User: The target is the TetR C-terminal domain-containing protein of the tetracycline repressor family.

Target sequence: MARPRQQLLSPEIIADAAMRLVAKNGDFTIPGVAAALGVHPSSLYHHLPGGRLAIVHQMRQRLYSALDLGSSMDSSRPALDRLRQWMRAYRSATAQVPEAVTVLVGAQVEDRPTLEIYEALFVILRDAGVPREQRVAASAMIDAVVLGSAVDAGSPVPLWRIGAEDLPELRDVAATDDDERRNESGFELAVDAVVVAVASMSRPG

Starting nanobody, numbered sequentially: QVQLQESGGGLVQPGGSLRLSCAASGTSSSLNAAGWYRQAPGKERELVASILIFDLLTYAESVEGRFTISRDNVKNTLYLQMNSLKPEDTAMYYCRDKTTGSWGQGTQVTVSS

Predicted structure:
């Protein structure tokens, strides 16, 4: 009688368990992941020796490995159209688990799928004519928009709860259809604003 | 643009069952990352169940073991099977496409005490 292969624990299975805890609770712990998988915490370390940081890297790989950047890297297309597509693709992938953003941003980026997302952005900024010395600042602006929108996708609906307070401007918009669509509509406005800003960086004075 | 339409709500007695459906239509709709949420009067909308990337399923603790989320990719429809319903499950139930952020209009579930 052959023993079944021990396939219940792998880096991917550990990362998937962590992802479920993050989606449910906003974070994970090593004991929590071990409990969810029915194993001792030392078993997680055996498969992912870097502990929490290694789990976070594997979560990034799981979240971003299927992200299609192909057309955003197509140099035959206008760079600003590629930027719009890059922003939408990255935001869409990240917003699948909004709760993960705070967990992911707490760790240095060193996994290949996430590094390739940023490489594509820098290629786009170069092709858009952004001077080399401004590209990091531009990337930081764009990253803040994408990640901020992805975090906001997990915000309460409605966002604002107003009691007896005399706040007429906020009361006029709270719990409306516009409030309900706030995240989706706000992101598209931000994409338009970013494209304008990047275009202006390519114009010497 | 994704349009989401929920159905299957209604009035049911405690211990009863309902099956909610969410049909997705429009450009590039797939419900690859999607979920069911609910909102009782005066409360914030809360997650009930979701399908994450790679078909990972999550459930709120209050519904685990009683509710089952599933998806039919051919019909582009998300389902929520709700068994052993309790008065606390009374709420407007919403479908969400997490990749676009779009919400459906909701379907009311009322569990009479």
């Amino acid at each position: 009688m052959a023993r079944p292969r021990q396939q219940l624990l792998s880096p991917e299975i550990i990362a998937d368990a962590a992802m479920r805890l993050v989606a449910k609770n906003g974070d994970f712990t090593i004991p929590g992941v071990a409990a969810a998988l029915g194993v001792h915490p030392s078993s997680l370390y055996h498969h992912l020796p870097g502990g929490r940081l290694a789990i976070v890297h594997q979560m990034r790989q799981r979240l971003y490995s299927a992200l299609d950047l192909g057309s955003s890297m197509d140099s035959s297309r206008p760079a600003l159209d590629r930027l719009r597509q890059w922003m939408r693709a990255y935001r869409s992938a990240t917003a699948q688990v909004p709760e993960a953003v705070t967990v992911l941003v707490g760790a240095q980026v060193e996994d290949r799928p996430t590094l390739e997302i940023y490489e594509a952005l820098f290629v786009i900024l170069r092709d858009a004519g952004v001077p080399r010395e401004q590209r990091v600042a531009a990337s930081a602006m764009i990253d803040a928009v994408v990640l901020g929108s992805a975090v906001d996708a997990g915000s309460p609906v409605p966002l604002w709860r107003i009691g007896a307070e005399d706040l007429p401007e906020l009361r006029d918009v709270a719990a409306t259809d516009d409030d309900e669509r706030r995240n989706e509509s706000g992101f598209e406005l931000a994409v338009d604003a970013v494209v304008v800003a990047v275009a202006s960086m390519s114009r010497p004075g | 643009q994704v349009q989401l339409q929920e159905s299957g709500g209604g009035l049911v007695q405690p211990g009863g069952s309902l099956r909610l459906s969410c049909a997705a239509s429009g450009t590039s709709s797939s419900l690859n990352a999607a979920g069911w949420y609910r909102q009782a009067p005066g409360k914030e909308r809360e997650l009930v169940a979701s399908i994450l990337i790679f078909d990972l399923l999550t459930y709120a603790e209050s519904v685990e073991g009683r509710f089952t989320i599933s998806r039919d990719n051919v019909k582009n429809t998300l389902y929520l099977q709700m068994n052993s319903l309790k008065p606390e499950d009374t709420a407007m139930y919403y479908c969400r496409d997490k990749t676009t952020g779009s919400w459906g209009q909701g379907t009311q579930v009322t569990v009479s005490s």

Expert: Every structure and outcome here rests on a computed assessment of the interface, not on measurement.

User: The first trial edits the nanobody with L52G, L56S and T58D. What happens?

Expert: It is a poorer predicted binder, so the start remains the running best. These CDR2 residues originally rest against the target: L52 on A23 and V97, L56 on D16 and R20, and T58 on R20. The variant has no reliable pose, possibly because losing both leucines removes too much nonpolar surface.

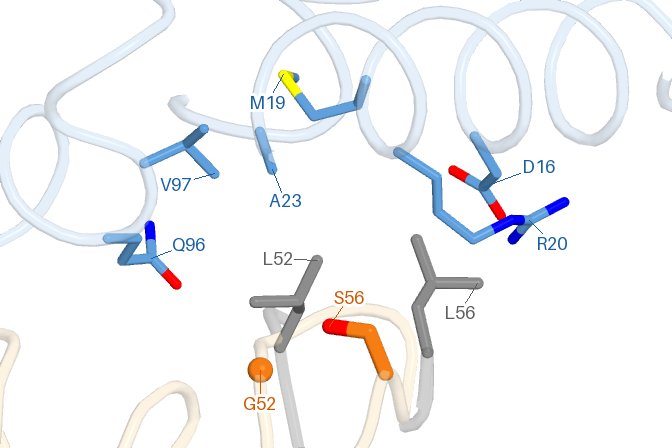
L52G and L56S near target D16, R20, A23 and V97, with old side chains gray, new ones orange and target residues blue. Dashes in these pictures mark polar contacts in a single prediction; a bond that most other predictions lack is treated as absent in the text.

User: What about A33I, L52M and R96H?

Expert: This too is a poorer predicted binder, with no trustworthy placement. In the start, CDR1's A33 touches target Q96, and CDR3's R96 hydrogen-bonds to the backbone of target A153. Isoleucine may crowd the first site and histidine fall short of the second, but methionine could also contribute.

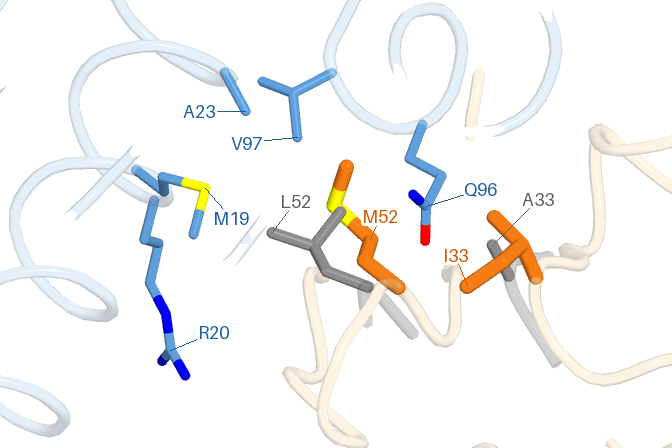
L52M and A33I near target A23, Q96 and V97.

User: And F54P with T99S?

Expert: The pair gives a much better predicted binder and becomes the running best. Proline only grazes target R62, where phenylalanine packed. T99's backbone bonded to target S92, while S99 bonds to both S92 and R91. Binder K98 and L57 add backbone hydrogen bonds to target R91 and R20. A smaller residue may let CDR3 settle closer, though neither edit is tested alone.

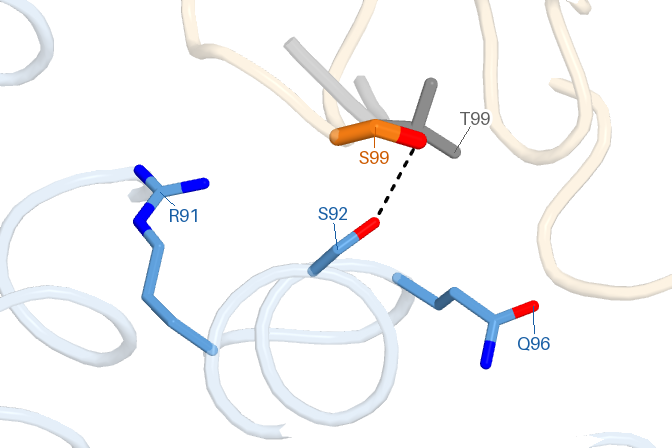
T99S near target R91, S92 and Q96.

User: How do L52H and P54N fare?

Expert: They make a much poorer predicted binder that cannot be placed with confidence. Binder L52 was nestled against target R20, A23 and V97, while P54 made little contact. Polar histidine may suit that largely nonpolar patch badly, and asparagine loosens the backbone that proline constrained.

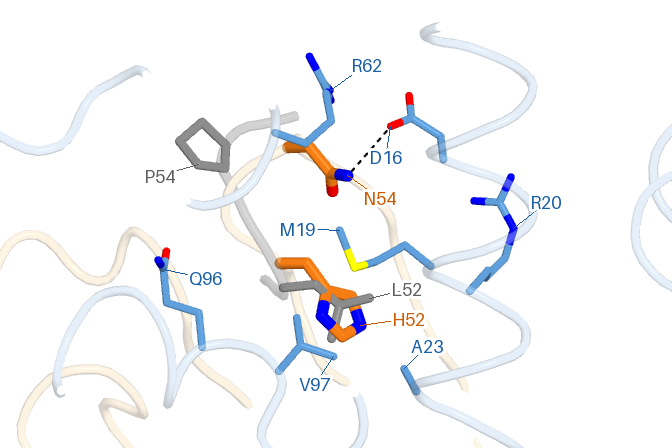
L52H and P54N near target R20, A23, R62 and V97.

User: What do L56W, K98Q and T100H do?

Expert: The result is a much poorer predicted binder without a dependable pose. Binder T100 was peripheral, but L56 fitted against target D16, M19 and R20, and K98 bonded to R91 and Q96. Tryptophan may be too bulky, and glutamine lacks lysine's reach and charge.

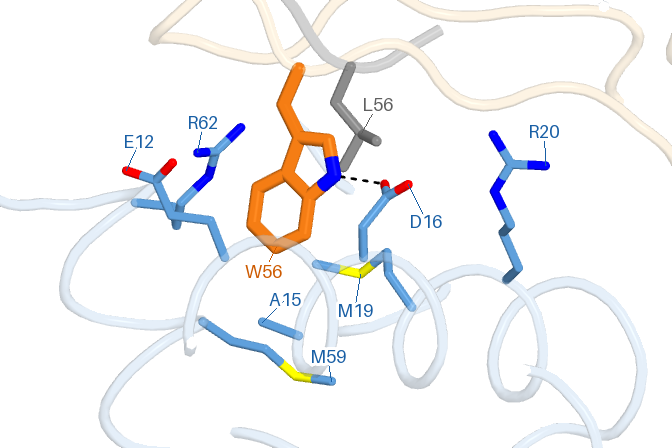
L56W near target D16, M19 and R20.

User: Next, S28T, P54F and T58V?

Expert: That is a poorer predicted binder. Position 28 makes no lasting contact either way. F54 regains packing on target R62, and V58 leans on R20 and K24, which threonine only brushed. However, binder I53 leaves R62, and framework R45 loses its backbone bond to target V157 and its salt bridge to E180. Those losses may outweigh the new packing.

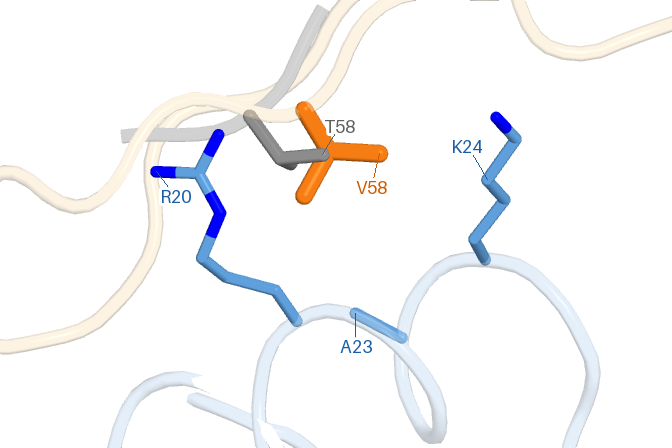
T58V near target R20, A23 and K24.

User: What comes of L52V, L57S and G101H?

Expert: A much poorer predicted binder, with an uncertain pose. Valine shortens the side chain that reached target R20, A23 and V97. Binder L57 bonded to R20 through its backbone, which serine could also do, while histidine adds bulk where G101 skirted target R91, N183 and E184. The contacts do not single out a cause.

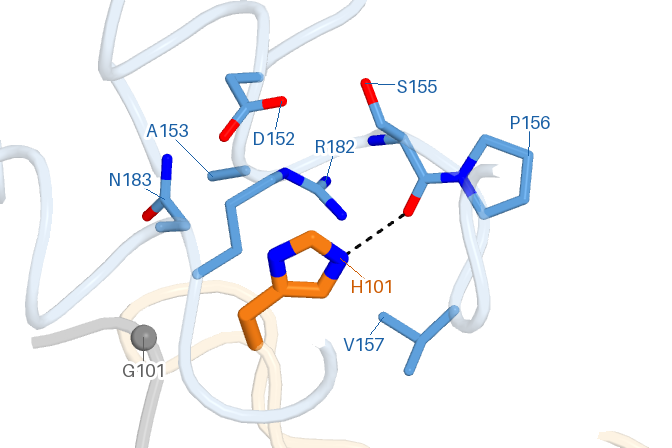
G101H near target A153, R182 and N183.

User: And I53D, P54F and Y59I?

Expert: This is a better predicted binder and the new running best. I53 packed on target R62 and Q96, whereas D53 hydrogen-bonds to Q96 through both backbone and side chain, a natural pairing with an amide. F54 covers target M19, R62 and L63, far more than proline did, and I59 gives up tyrosine's faint touch on K24. Binder T100 gains a backbone bond to target R91 as K98 loses one. Since P54F also appeared in a poorer variant, its value may depend on its neighbors.

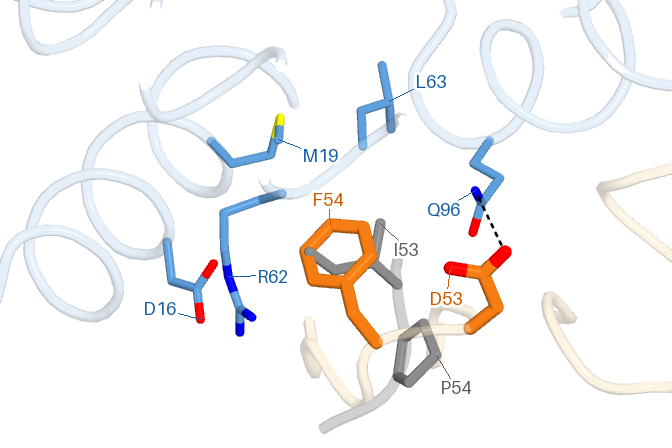
I53D and P54F near target M19, R62, L63 and Q96.

User: How about S28T, S30P and L57D?

Expert: It is a comparable predicted binder, and the running best stays. Both CDR1 positions lack steady contact before and after. D57 keeps the backbone bond to target R20 and adds a salt bridge, but F54 slips off target M19. The changes may cancel, and exposed salt bridges often add little.

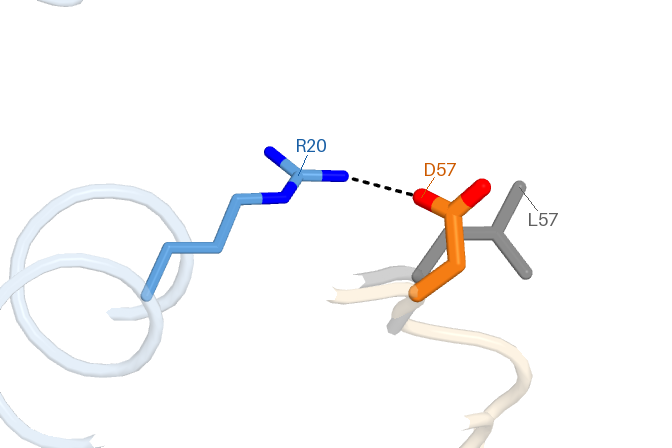
L57D beside target R20.

User: What follows from F54E, S99A and G101R?

Expert: They yield a much poorer predicted binder with no credible pose. Glutamate puts a charge where F54 covered target M19, R62 and L63, and arginine may not fit where G101 grazed R91 and E184. S99 bonded to target R91 and S92 through its backbone, so alanine's role is unclear.

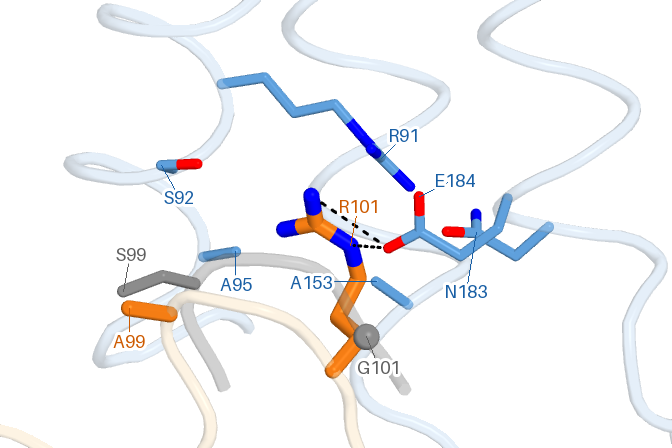
G101R and S99A near target R91, S92 and E184.

User: And L52V, R96F and S102H?

Expert: Again the design is a much poorer predicted binder. V52 still touches target Q96, and H102 keeps serine's hydrogen bond to target E184 while adding packing. But F96 cannot donate arginine's bond to target A153, binder D53 loses its bonds to Q96, and F54 leaves M19. The lost polar anchors plausibly explain the drop.

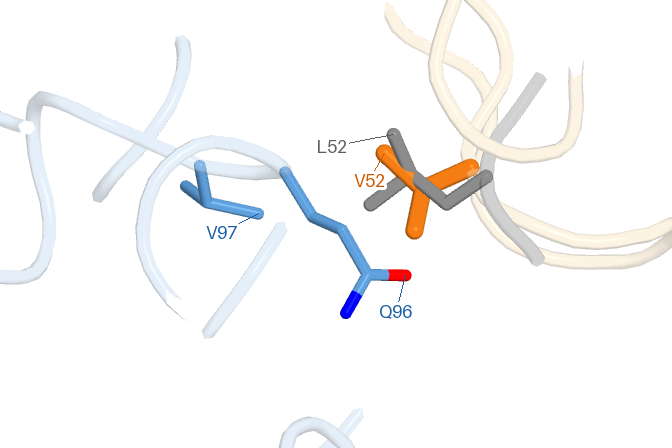
L52V near target Q96 and V97.

User: What about K98T, S99F and T100L?

Expert: These make a much poorer predicted binder, whose placement is unresolved. This CDR3 stretch held target Q96 through K98, and R91 and S92 through the backbone of S99 and T100. Threonine probably cannot reach as lysine does, and two larger hydrophobic residues may push the loop away.

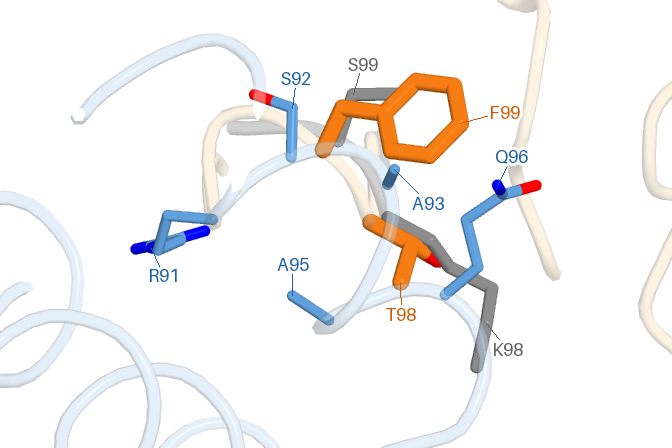
S99F and K98T near target R91, S92 and Q96, with the variant overlaid on the earlier design's pose.

User: And S28T with L57D?

Expert: As a predicted binder it is about level with the running best, which stands. T28 stays out of contact, D57 again adds a salt bridge to target R20, and F54 again leaves M19. The similar outcome with and without S30P suggests that proline matters little there.

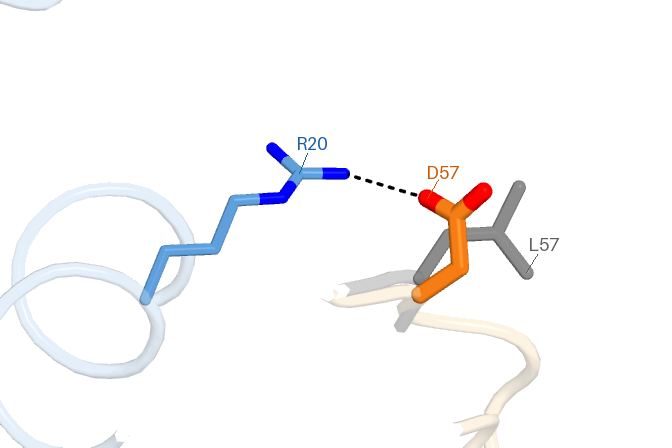
L57D next to target R20.

User: How do L56I, L57M and S102G turn out?

Expert: The variant is a much poorer predicted binder and finds no convincing pose. Isoleucine branches nearer the backbone and may fit target D16, M19 and R20 less well than leucine. Glycine removes the hydroxyl available to target E184. Methionine could keep L57's backbone bond to R20, so its part is uncertain.

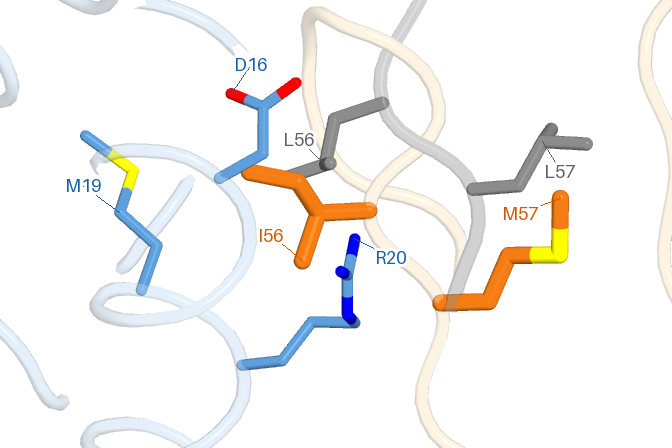
L56I and L57M near target D16, M19 and R20.

User: What of D53E, L56I and T100V?

Expert: Conservative as they look, they give a much poorer predicted binder with no settled pose. Glutamate may overshoot D53's bonding geometry with target Q96, isoleucine again reshapes position 56, and valine removes a hydroxyl where T100's backbone met target R91.

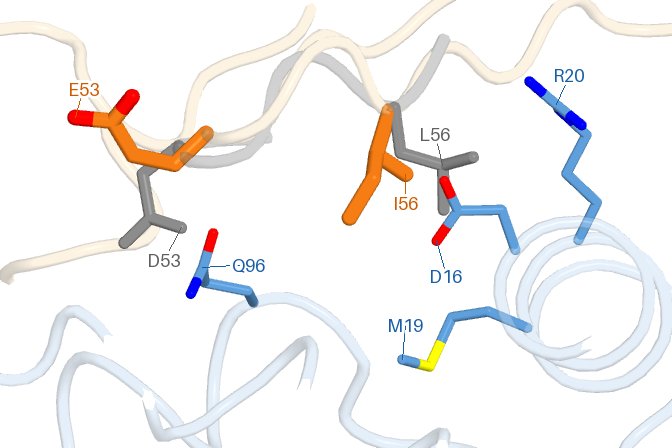
L56I and D53E near target D16, M19, R20 and Q96, with the variant overlaid on the earlier design's pose.

User: And F54L, L56T and R96L?

Expert: A poorer predicted binder results. L54 loses phenylalanine's contacts with target M19, R62 and L63, and L96 loses the bond to A153. T56 trades leucine's packing for a backbone bond to target R20. Binder D53 switches from target Q96 to a salt bridge with R62, suggesting that the nanobody shifts as its anchors go.

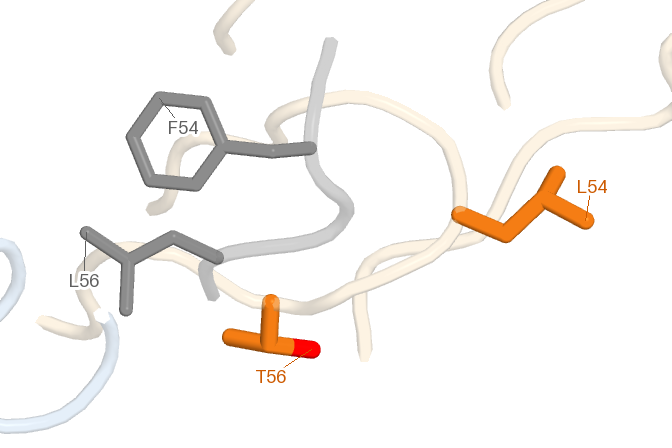
F54L and L56T, with the old binder overlaid on the new pose and no target residue near enough to draw.

User: What happens with S28T, S30P and T58V?

Expert: They produce a better predicted binder, which becomes the running best. T28 and P30 still make no steady contact. T58 only skimmed target R20, whereas V58 packs on A23 and K24, although F54 leaves M19. Swapping a hydroxyl for a methyl suits alanine and lysine's hydrocarbon stem, so T58V is the likeliest contributor, though it is never isolated.

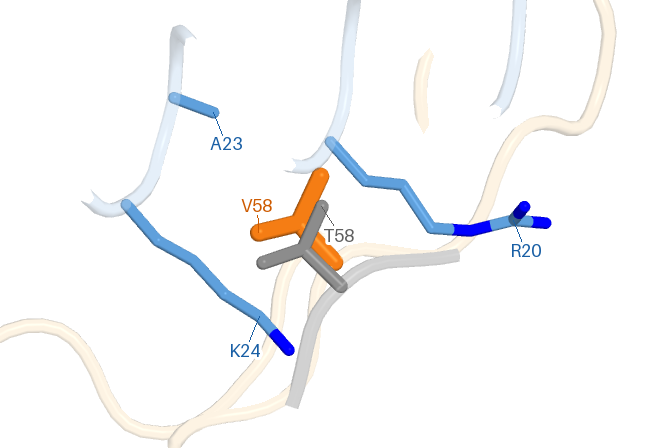
T58V beside target R20, A23 and K24.

User: Which design is best overall?

Expert: That last one, a much better predicted binder than the start, with a confidently modelled interface. It carries S28T, S30P, I53D, T58V, Y59I and T99S, with F54 restored.

Final sequence: QVQLQESGGGLVQPGGSLRLSCAASGTTSPLNAAGWYRQAPGKERELVASILDFDLLVIAESVEGRFTISRDNVKNTLYLQMNSLKPEDTAMYYCRDKSTGSWGQGTQVTVSS

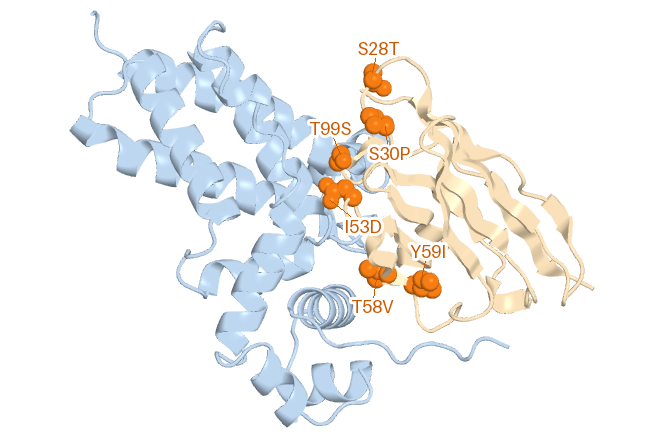
The final complex, with the target pale blue, the binder pale orange and side chains that differ from the start as orange spheres.

User: So what does this target want from a binder?

Expert: In CDR2, the predictions favor L52 against target Q96 and V97, a short hydrogen-bonding D53 at Q96, and aromatic F54 on R62 and L63. They also favor L56 against target D16, M19 and R20, and a small nonpolar V58 at A23 and K24.

In CDR3, they favor long, basic R96 and K98 reaching the backbone of target A153 and Q96. Compact S99 and T100 bond through their backbone to target S92 and R91, and S102 bonds to E184. Framework R45 and W103 hold target E180, with R45 also pairing with V157.

The predictions disfavor replacing binder L52, L56, R96 or K98, or adding bulk at positions 99 to 101, and an extra salt bridge from position 57 brings no evident gain. Because the edits come in groups, these preferences for individual residues remain inferences.